# Fitting a minibinder to the side of a four-helix bundle

A phenylalanine offers its flat, water-avoiding ring from one helix of the target, a four-helix bundle protein. Isoleucines and asparagines follow along that helix, and nearby loops expose backbone groups that can form hydrogen bonds. Every structure here, and every rise, fall or lack of change in binding, is a computational estimate rather than a measurement.

Target sequence: MAARHNFRKLTIWKEGIELAKETYSTTKIFPTSETYSLTSQMQMCAVSIPSNIAEGTAKRTGKHFLQYLDNSLGSAFEWETQLIIAFEIGYVSKETFKHLERKVQSIQGMITRFIENIEKNIS

Starting binder, 87 residues: DNNGKRPLADIIKEAFEALKNGDSERTIELVREMVRDYKNDPDKADIAEDIAIFMLQLVFHPDDFDAEDLEELKESVDEAIEEIKAQ

Here is the predicted structure of the unmutated complex.
């Protein structure tokens, strides 16, 4: 029997929400030619990070929760790639890039530690 | 389950008591014992894994969980013990 808990208490979910909010602010200034391309992709990817965490808490088995955390981690790496592209093509300043890179890497680290702390003790 | 290993129900009870007492090292030891000893048991492996994952969340992320989560764990522990007895 796996745990169910209020996802809104989870630090990783809260940080995912904050990253999504900053993504919308940051992409607001992207060229309109990106509205249905990089802008949409980054926004959807950022939303998927906390969304996967929340969906995982609806699962009745811990194994399925870990699968959803892994999906969220994948989205965080995908989002970082999109941020790097945005920086390399000049859409974000170096200051904004460093700030957002630290935030997404912090999220990646927290999710990774969450998964590792569990997985290394059940193998 | 008598192959030189302790009954799963006993390990789960001890792990829950260690968790309630804040003895994280002991909780982790017992969680590892229940998973290691029962991972290949077709009737008990899933029980051991689910309880272990629940306990590990509370051990490693105590600021993300509260008294309601501990009560939910207690209910899960009680259910697990009853399921084991029915086998």

The binder lays its third helix across the target's Phe114, Ile118 and Gly62. Its second helix reaches the target's Asn121 and Ile122, while the loop after the third helix meets the target's Lys9, Leu10 and Thr11. Substitutions always refer to the binder. Each variant is built on and compared with the template, the best design up to that point, which is initially the starting sequence.

## The third helix and the target's N-terminus

L56F replaces a leucine in the third helix that rests against the target's Ile118 and Asn121. Computed binding goes down sharply, and the model cannot place the binder with confidence. Both side chains are hydrophobic, so shape is the likely problem: a rigid ring may not fit where a branched leucine does.

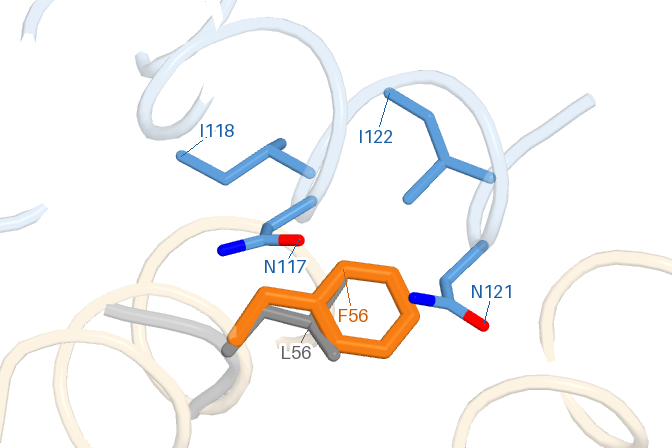
L56F beside the target's Asn117, Ile118, Asn121 and Ile122, with the old side chain gray, the new one orange and target residues blue. Here and below, any dashes link polar atoms that lie close in one sampled model; the text counts only contacts that most of the models share.

In F54I+S76A+Q87N, the binder's Phe54 starts out against the target's Ala3, Ser76 only grazes the target's Met1, and Gln87 has no lasting contact. The predicted effect is strongly negative, with no reliable complex. Isoleucine branches close to the backbone and may sit awkwardly at position 54, but the three substitutions cannot be judged separately.

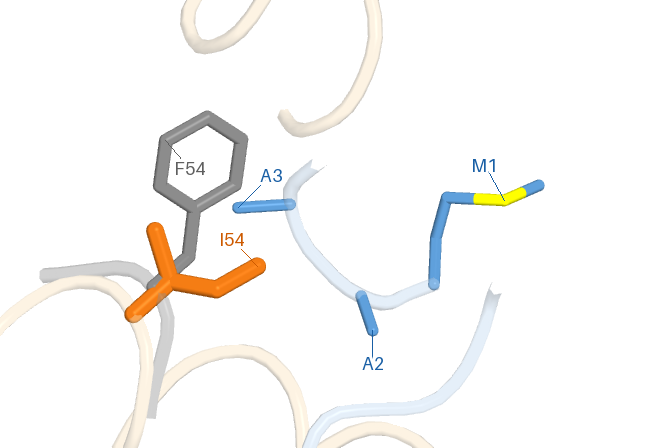
F54I near the target's Met1, Ala2 and Ala3.

I53N+Q57N+S76H alters two central residues along with the peripheral Ser76. The binder's Ile53 touches the target's Gly62, Ile118 and Ile122, and its Gln57 lies on the target's Phe65 and Phe114. By the model, this variant is far less likely to bind, and its position is uncertain. A polar group at 53 and a shorter reach at 57 could both leave hydrophobic surface poorly covered, though neither is tested alone.

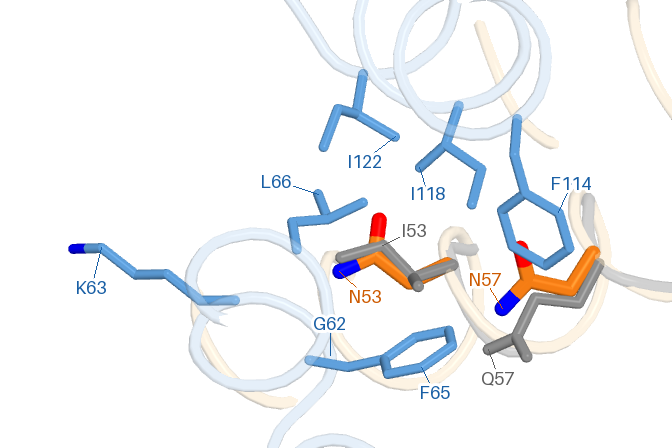
I53N and Q57N among the target's Gly62, Phe65, Phe114, Ile118 and Ile122.

D50L exchanges an aspartate that leans on the target's Met1 and hydrogen-bonds to its backbone. Computed binding drops steeply, and no dependable arrangement emerges. Leucine is similar in size but cannot accept a hydrogen bond, which suggests that polarity matters here.

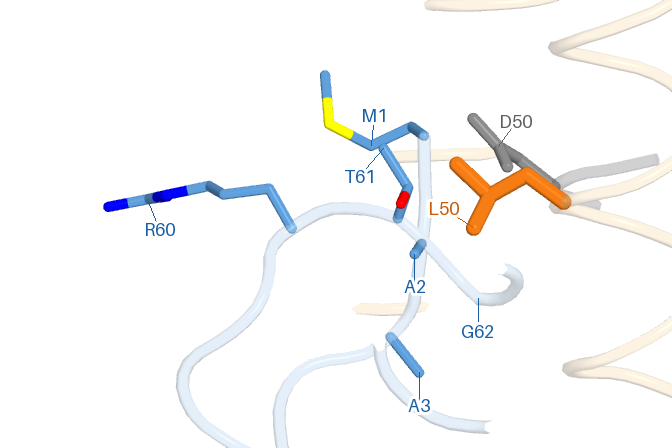
D50L with the target's Met1 to Ala3 and Arg60 to Gly62.

## The rim at the target's Asn121 and Ile122

On the second helix, R32H changes an arginine that both lies against the target's Asn121 and hydrogen-bonds to it. The predicted effect is large and negative, leaving no trustworthy pose. Histidine can form hydrogen bonds too, but probably lacks the length to make this one.

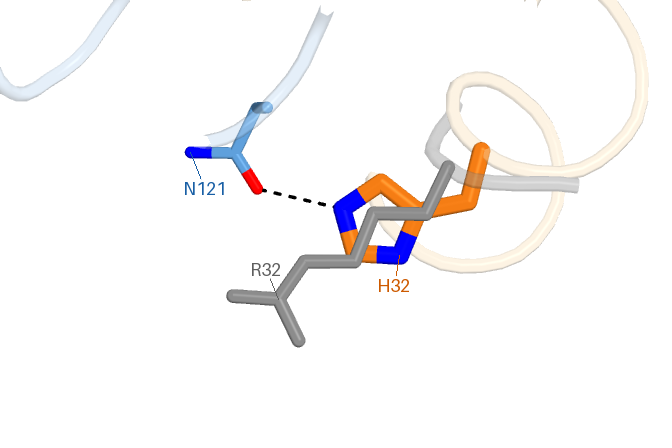
R32H next to the target's Asn121.

I28L+E49Q+L56A combines two rim positions with a central one. The binder's Ile28 brushes the target's Asn121, Glu49 brushes the target's Lys63 and Ile122, and Leu56 covers the target's Ile118 and Asn121. This variant is much less likely to bind, according to a model that finds no firm placement for it. Alanine could leave a hollow at 56, just as phenylalanine may crowd it, although the other substitutions may contribute.

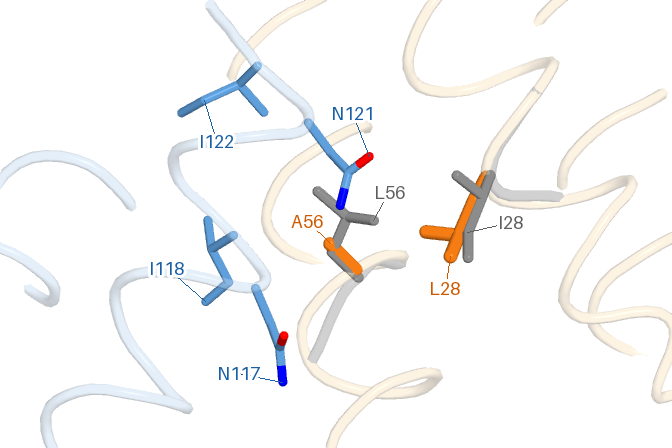
L56A and I28L near the target's Asn117, Ile118, Asn121 and Ile122.

E49R reverses the charge of that same glutamate, which only skims the target's Lys63 and Ile122. Computed binding goes down a long way, and the complex is no longer confidently predicted. Such light contacts do not explain the loss. One possibility is that arginine repels the lysine, whereas glutamate attracts it even at a distance.

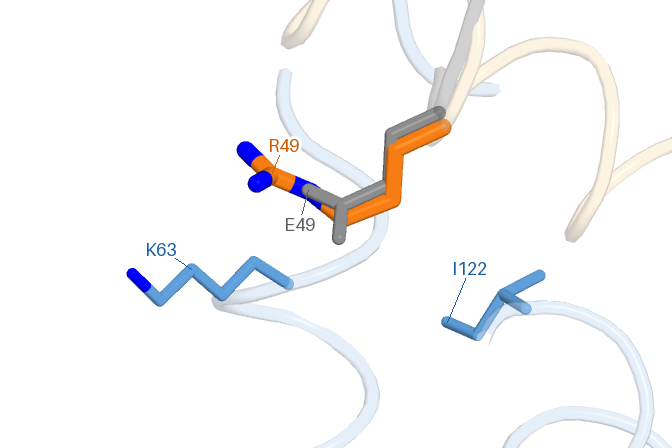
E49R beside the target's Lys63 and Ile122.

## The binder's loop and the helix leading into it

H61M acts just past the third helix, where the binder's histidine touches the target's Phe114. The predicted effect is positive, and this variant becomes the template. Met61 keeps that contact and also reaches the target's Ile12. Elsewhere, the binder's Phe60 gains the target's Phe114, and its Phe54 gains the target's Ala2. A flexible, nonpolar chain probably bridges the two hydrophobic residues better than a polar ring does.

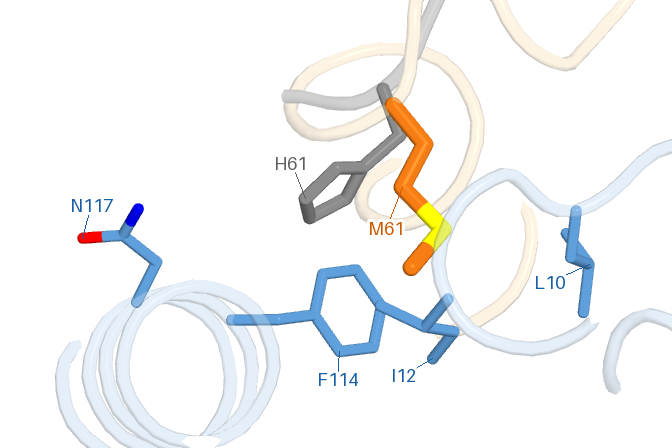
H61M among the target's Leu10, Ile12, Phe114 and Asn117.

F54L trims the ring that now lies on the target's Ala2 and Ala3. Computed binding is essentially unchanged, so the template keeps phenylalanine. Leu54 instead meets the target's Arg60 and Gly62, and the binder's Asp63 gains hydrogen bonds to the target's Thr11. However, the binder's Met61 and Asp64 lose the target's Ile12 and Leu10, respectively. The gains and losses may cancel, and position 54 apparently does not need an aromatic ring.

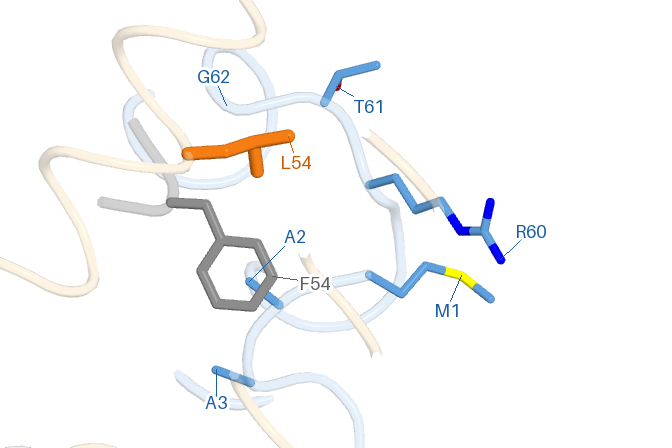
F54L with the target's Met1 to Ala3 and Arg60 to Gly62.

With I53M, an unbranched chain replaces the isoleucine seated on the target's Gly62, Ile118 and Ile122. By the model, the variant is less likely to bind. Met53 retains all three partners and adds the target's Phe65, but the binder's Met61 trades the target's Ile12 and Phe114 for Leu10. The longer side chain may disturb the fit farther along the interface, so a local gain need not help the whole.

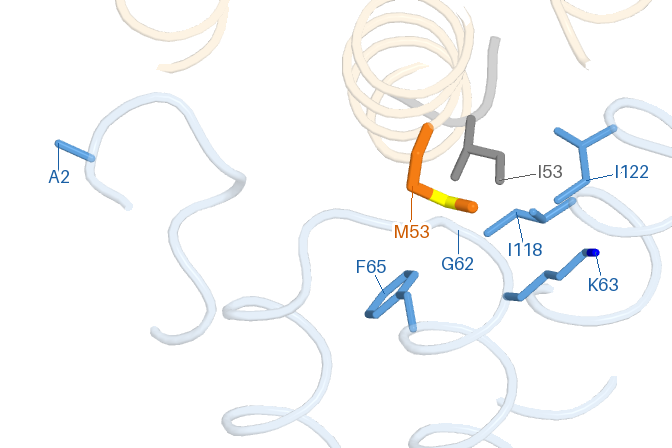
I53M among the target's Gly62, Phe65, Ile118 and Ile122.

D50P puts proline into the third helix, in place of an aspartate that in this template simply rests on the target's Met1. The predicted effect is heavily negative, and the binder finds no convincing position. Proline removes the charged group and, having no backbone NH, may also distort the helix.

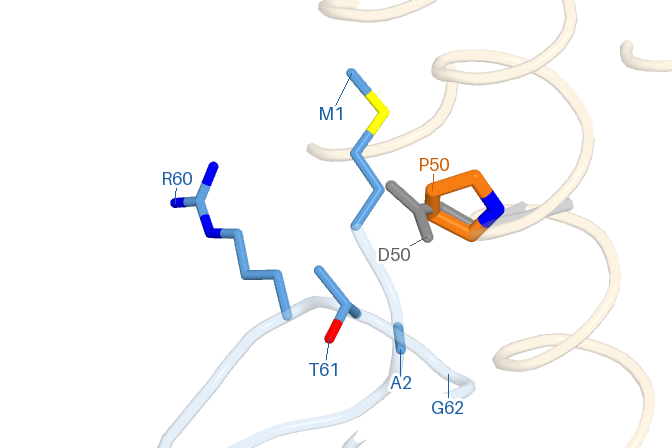
D50P near the target's Met1, Ala2 and Arg60 to Gly62.

I28L+F65L+E68K touches both ends of the interface. The binder's Phe65 sits on the target's Leu10, while its Ile28 and Glu68 graze the target's Asn121 and Lys9, respectively. Computed binding falls greatly. The binder shifts, Leu28 still only brushes the asparagine, and neither Leu65 nor Lys68 holds a steady contact. The binder's Asp64 also comes away from the target's Leu10. Lost cover on that leucine and a positive charge near the target's Lys9 are both plausible causes.

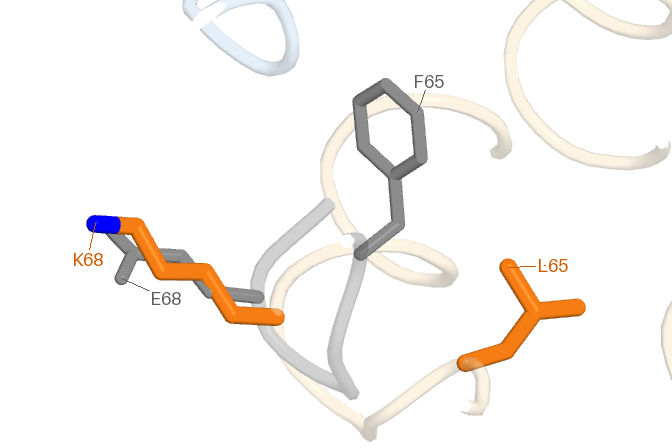
F65L and E68K, with no target residue close enough to be drawn.

## The target's Arg60 to Gly62 and the flanking patches

F54R brings a long, charged side chain to the position where phenylalanine touches the target's Ala2 and Ala3. Computed binding goes up, and the template now carries Arg54 as well as Met61. The arginine hydrogen-bonds to the backbone of the target's Arg60. The binder's Asp50 now lies on the target's Thr61 and bonds to the backbone of Gly62, while its Ile53 adds the target's Leu66. Arginine can donate to a backbone carbonyl, which phenylalanine, leucine and isoleucine side chains cannot, and this may settle the helix against the target's loop.

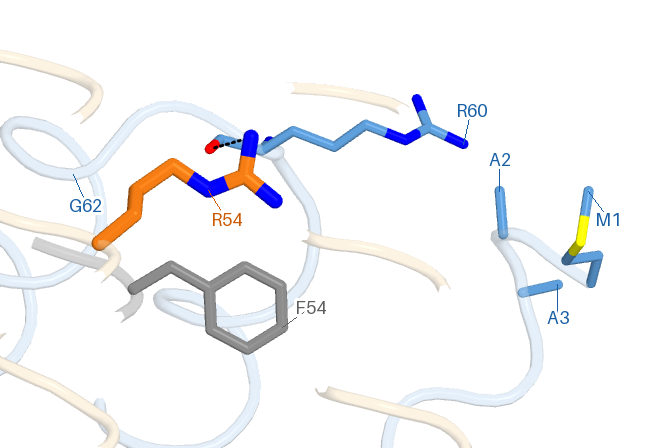
F54R with the target's Met1 to Ala3, Arg60 and Gly62.

D50F+M61N+A86K replaces Asp50, with its hold on the target's Thr61 and Gly62, and Met61, which spans the target's Ile12 and Phe114. The binder's Ala86 has no stable partner on the target. The model rates this variant far less likely to bind and cannot settle on a pose. A nonpolar ring at a hydrogen-bonding position and a short amide at a hydrophobic one both look mismatched, but their shares are unknown.

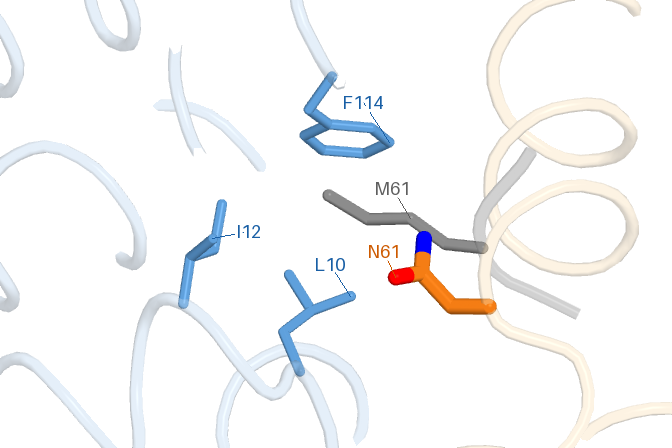
M61N beside the target's Leu10, Ile12 and Phe114.

D50L is tried on this template too, where the aspartate touches the target's Thr61 and bonds to the backbone of Gly62. Again the predicted effect is strongly negative, without a credible complex. The aspartate's partners have changed, yet the inference holds: this spot seems to need a polar group that can pair with exposed backbone.

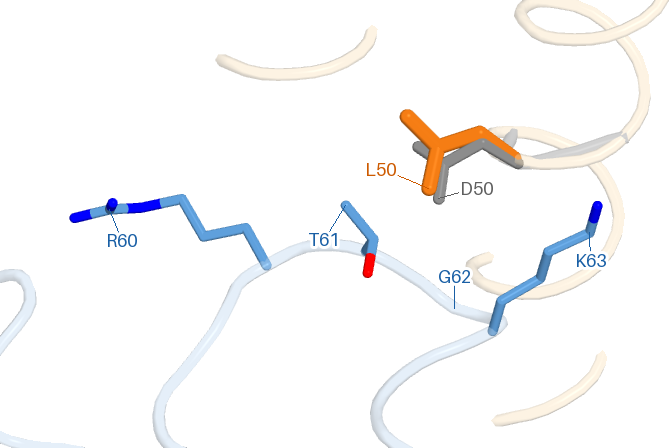
D50L near the target's Arg60, Thr61, Gly62 and Lys63.

I28V removes one carbon from a side chain that scarcely reaches the target's Asn121. The predicted effect is neutral, and the template stays as it is. Valine makes the same glancing contact, so the missing carbon probably contributes little.

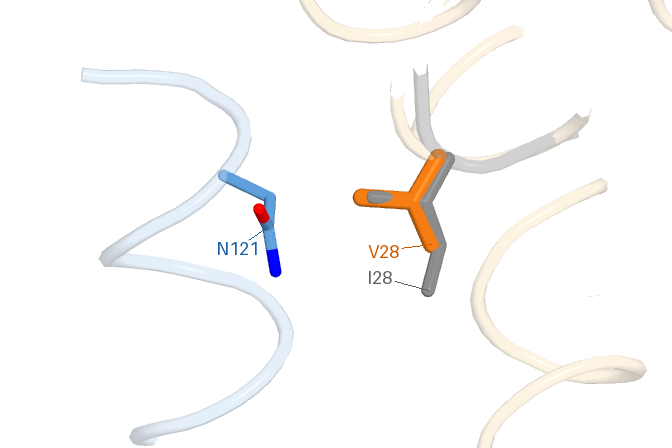
I28V next to the target's Asn121.

In K39S+E49W+M61L, the binder's Lys39 starts with no steady target contact, Glu49 skims the target's Lys63 and Ile122, and Met61 lies on the target's Ile12 and Phe114. Computed binding goes down. Ser39 remains out of contact, Trp49 presses on the target's Gly62, Lys63 and Ile122, and Leu61 keeps only Phe114. The binder shifts, and its Asp50 loses both partners. The bulky tryptophan may displace the helix, or leucine may lack methionine's reach, and this variant cannot separate the two.

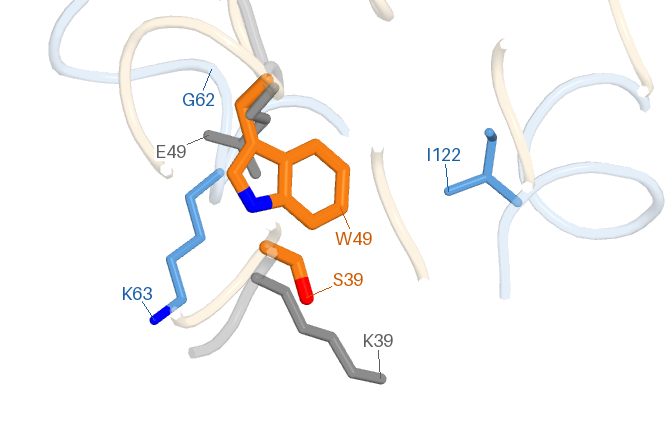
E49W and K39S, with the target's Gly62, Lys63 and Ile122.

D50F+F60E+M61Q changes three contact residues. Asp50 holds the target's Thr61 and Gly62, the binder's Phe60 covers the target's Phe114 and Asn117, and Met61 meets the target's Ile12 and Phe114. The variant is much less likely to bind, by the model, and has no well-defined placement. Surrounding the target's Phe114 with polar groups is probably costly, though losing Asp50 might be enough by itself.

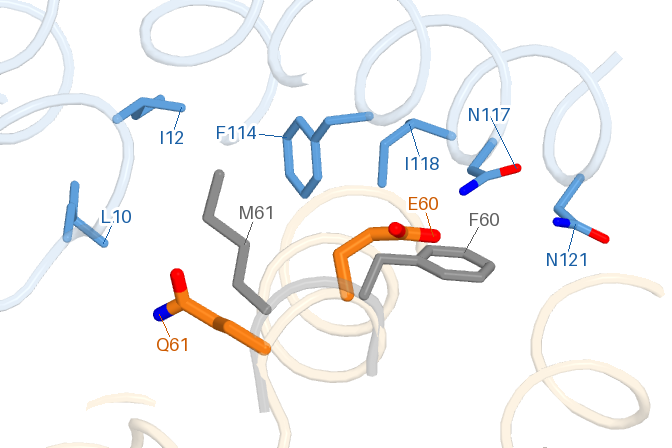
M61Q and F60E around the target's Ile12, Phe114, Asn117 and Ile118.

S24A+I28K+E75K works at the margins. The binder's Ser24 makes no regular target contact, Ile28 brushes the target's Asn121, and Glu75 brushes the target's Met1. The predicted effect is positive, and all three substitutions enter the template. Lys28 now lies against the target's Asn121, Ala24 and Lys75 have no steady contacts, and the binder's Phe60 adds the target's Ile118. Lysine's long chain and water-friendly tip may suit this rim better than isoleucine or valine, but no single substitution can take the credit.

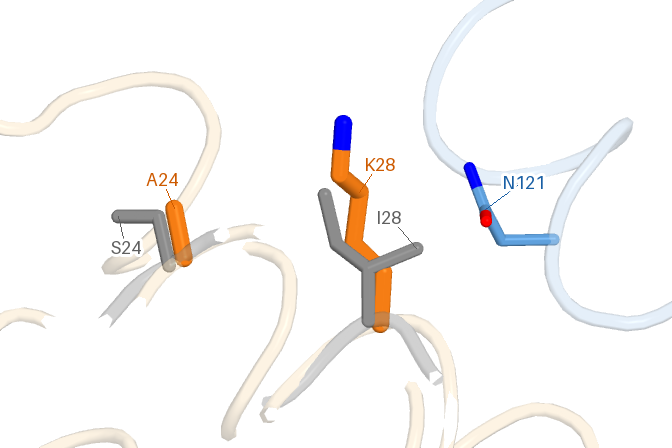
I28K and S24A, with the target's Asn121.

## The whole interface

The best design overall carries S24A+I28K+F54R+H61M+E75K. Its computed binding is far above that of the starting design, and its interface is confidently predicted.

Final sequence: DNNGKRPLADIIKEAFEALKNGDAERTKELVREMVRDYKNDPDKADIAEDIAIRMLQLVFMPDDFDAEDLEELKKSVDEAIEEIKAQ

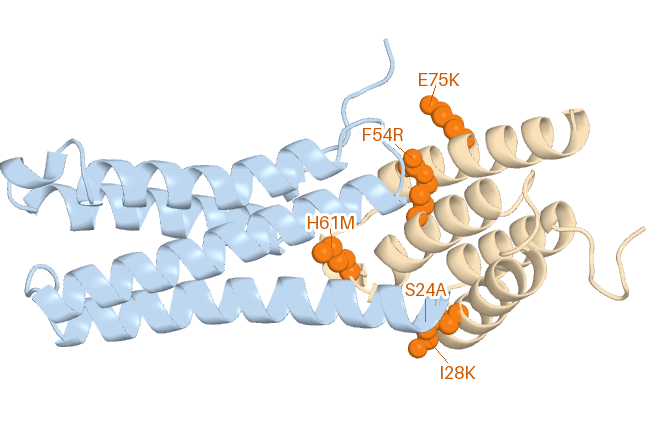
The final complex, with the target pale blue, the binder pale orange and side chains that differ from the start shown as orange spheres.

The predictions favor a closely fitted hydrophobic center. The binder's Ile53 and Leu56 cover the target's Ile118, its Gln57 and Phe60 lie on the target's Phe114, and a flexible, nonpolar Met61 links that ring to the target's Ile12. Within this set, the evidence from single substitutions is for isoleucine at 53, leucine at 56 and methionine at 61.

Around the center, they favor polar side chains with the right reach. The binder's Asp50 and Arg54 bond to the backbone of the target's Gly62 and Arg60, and its Arg32 bonds to the target's Asn121, with Lys28 alongside. At the other end, the binder's Phe65 covers the target's Leu10. Its Asp64 bonds to the target's Thr11, and its Asp66 and Asp69 form salt bridges with the target's Lys9, although these three aspartates are never varied.

On the binder, the predictions argue against leucine or proline at 50, a ring at 56, methionine at 53, histidine at 32 and arginine at 49. Less directly, they discourage polar replacements at 53, 60 and 61, and extra contacts that come at the cost of the bonds to the target's backbone.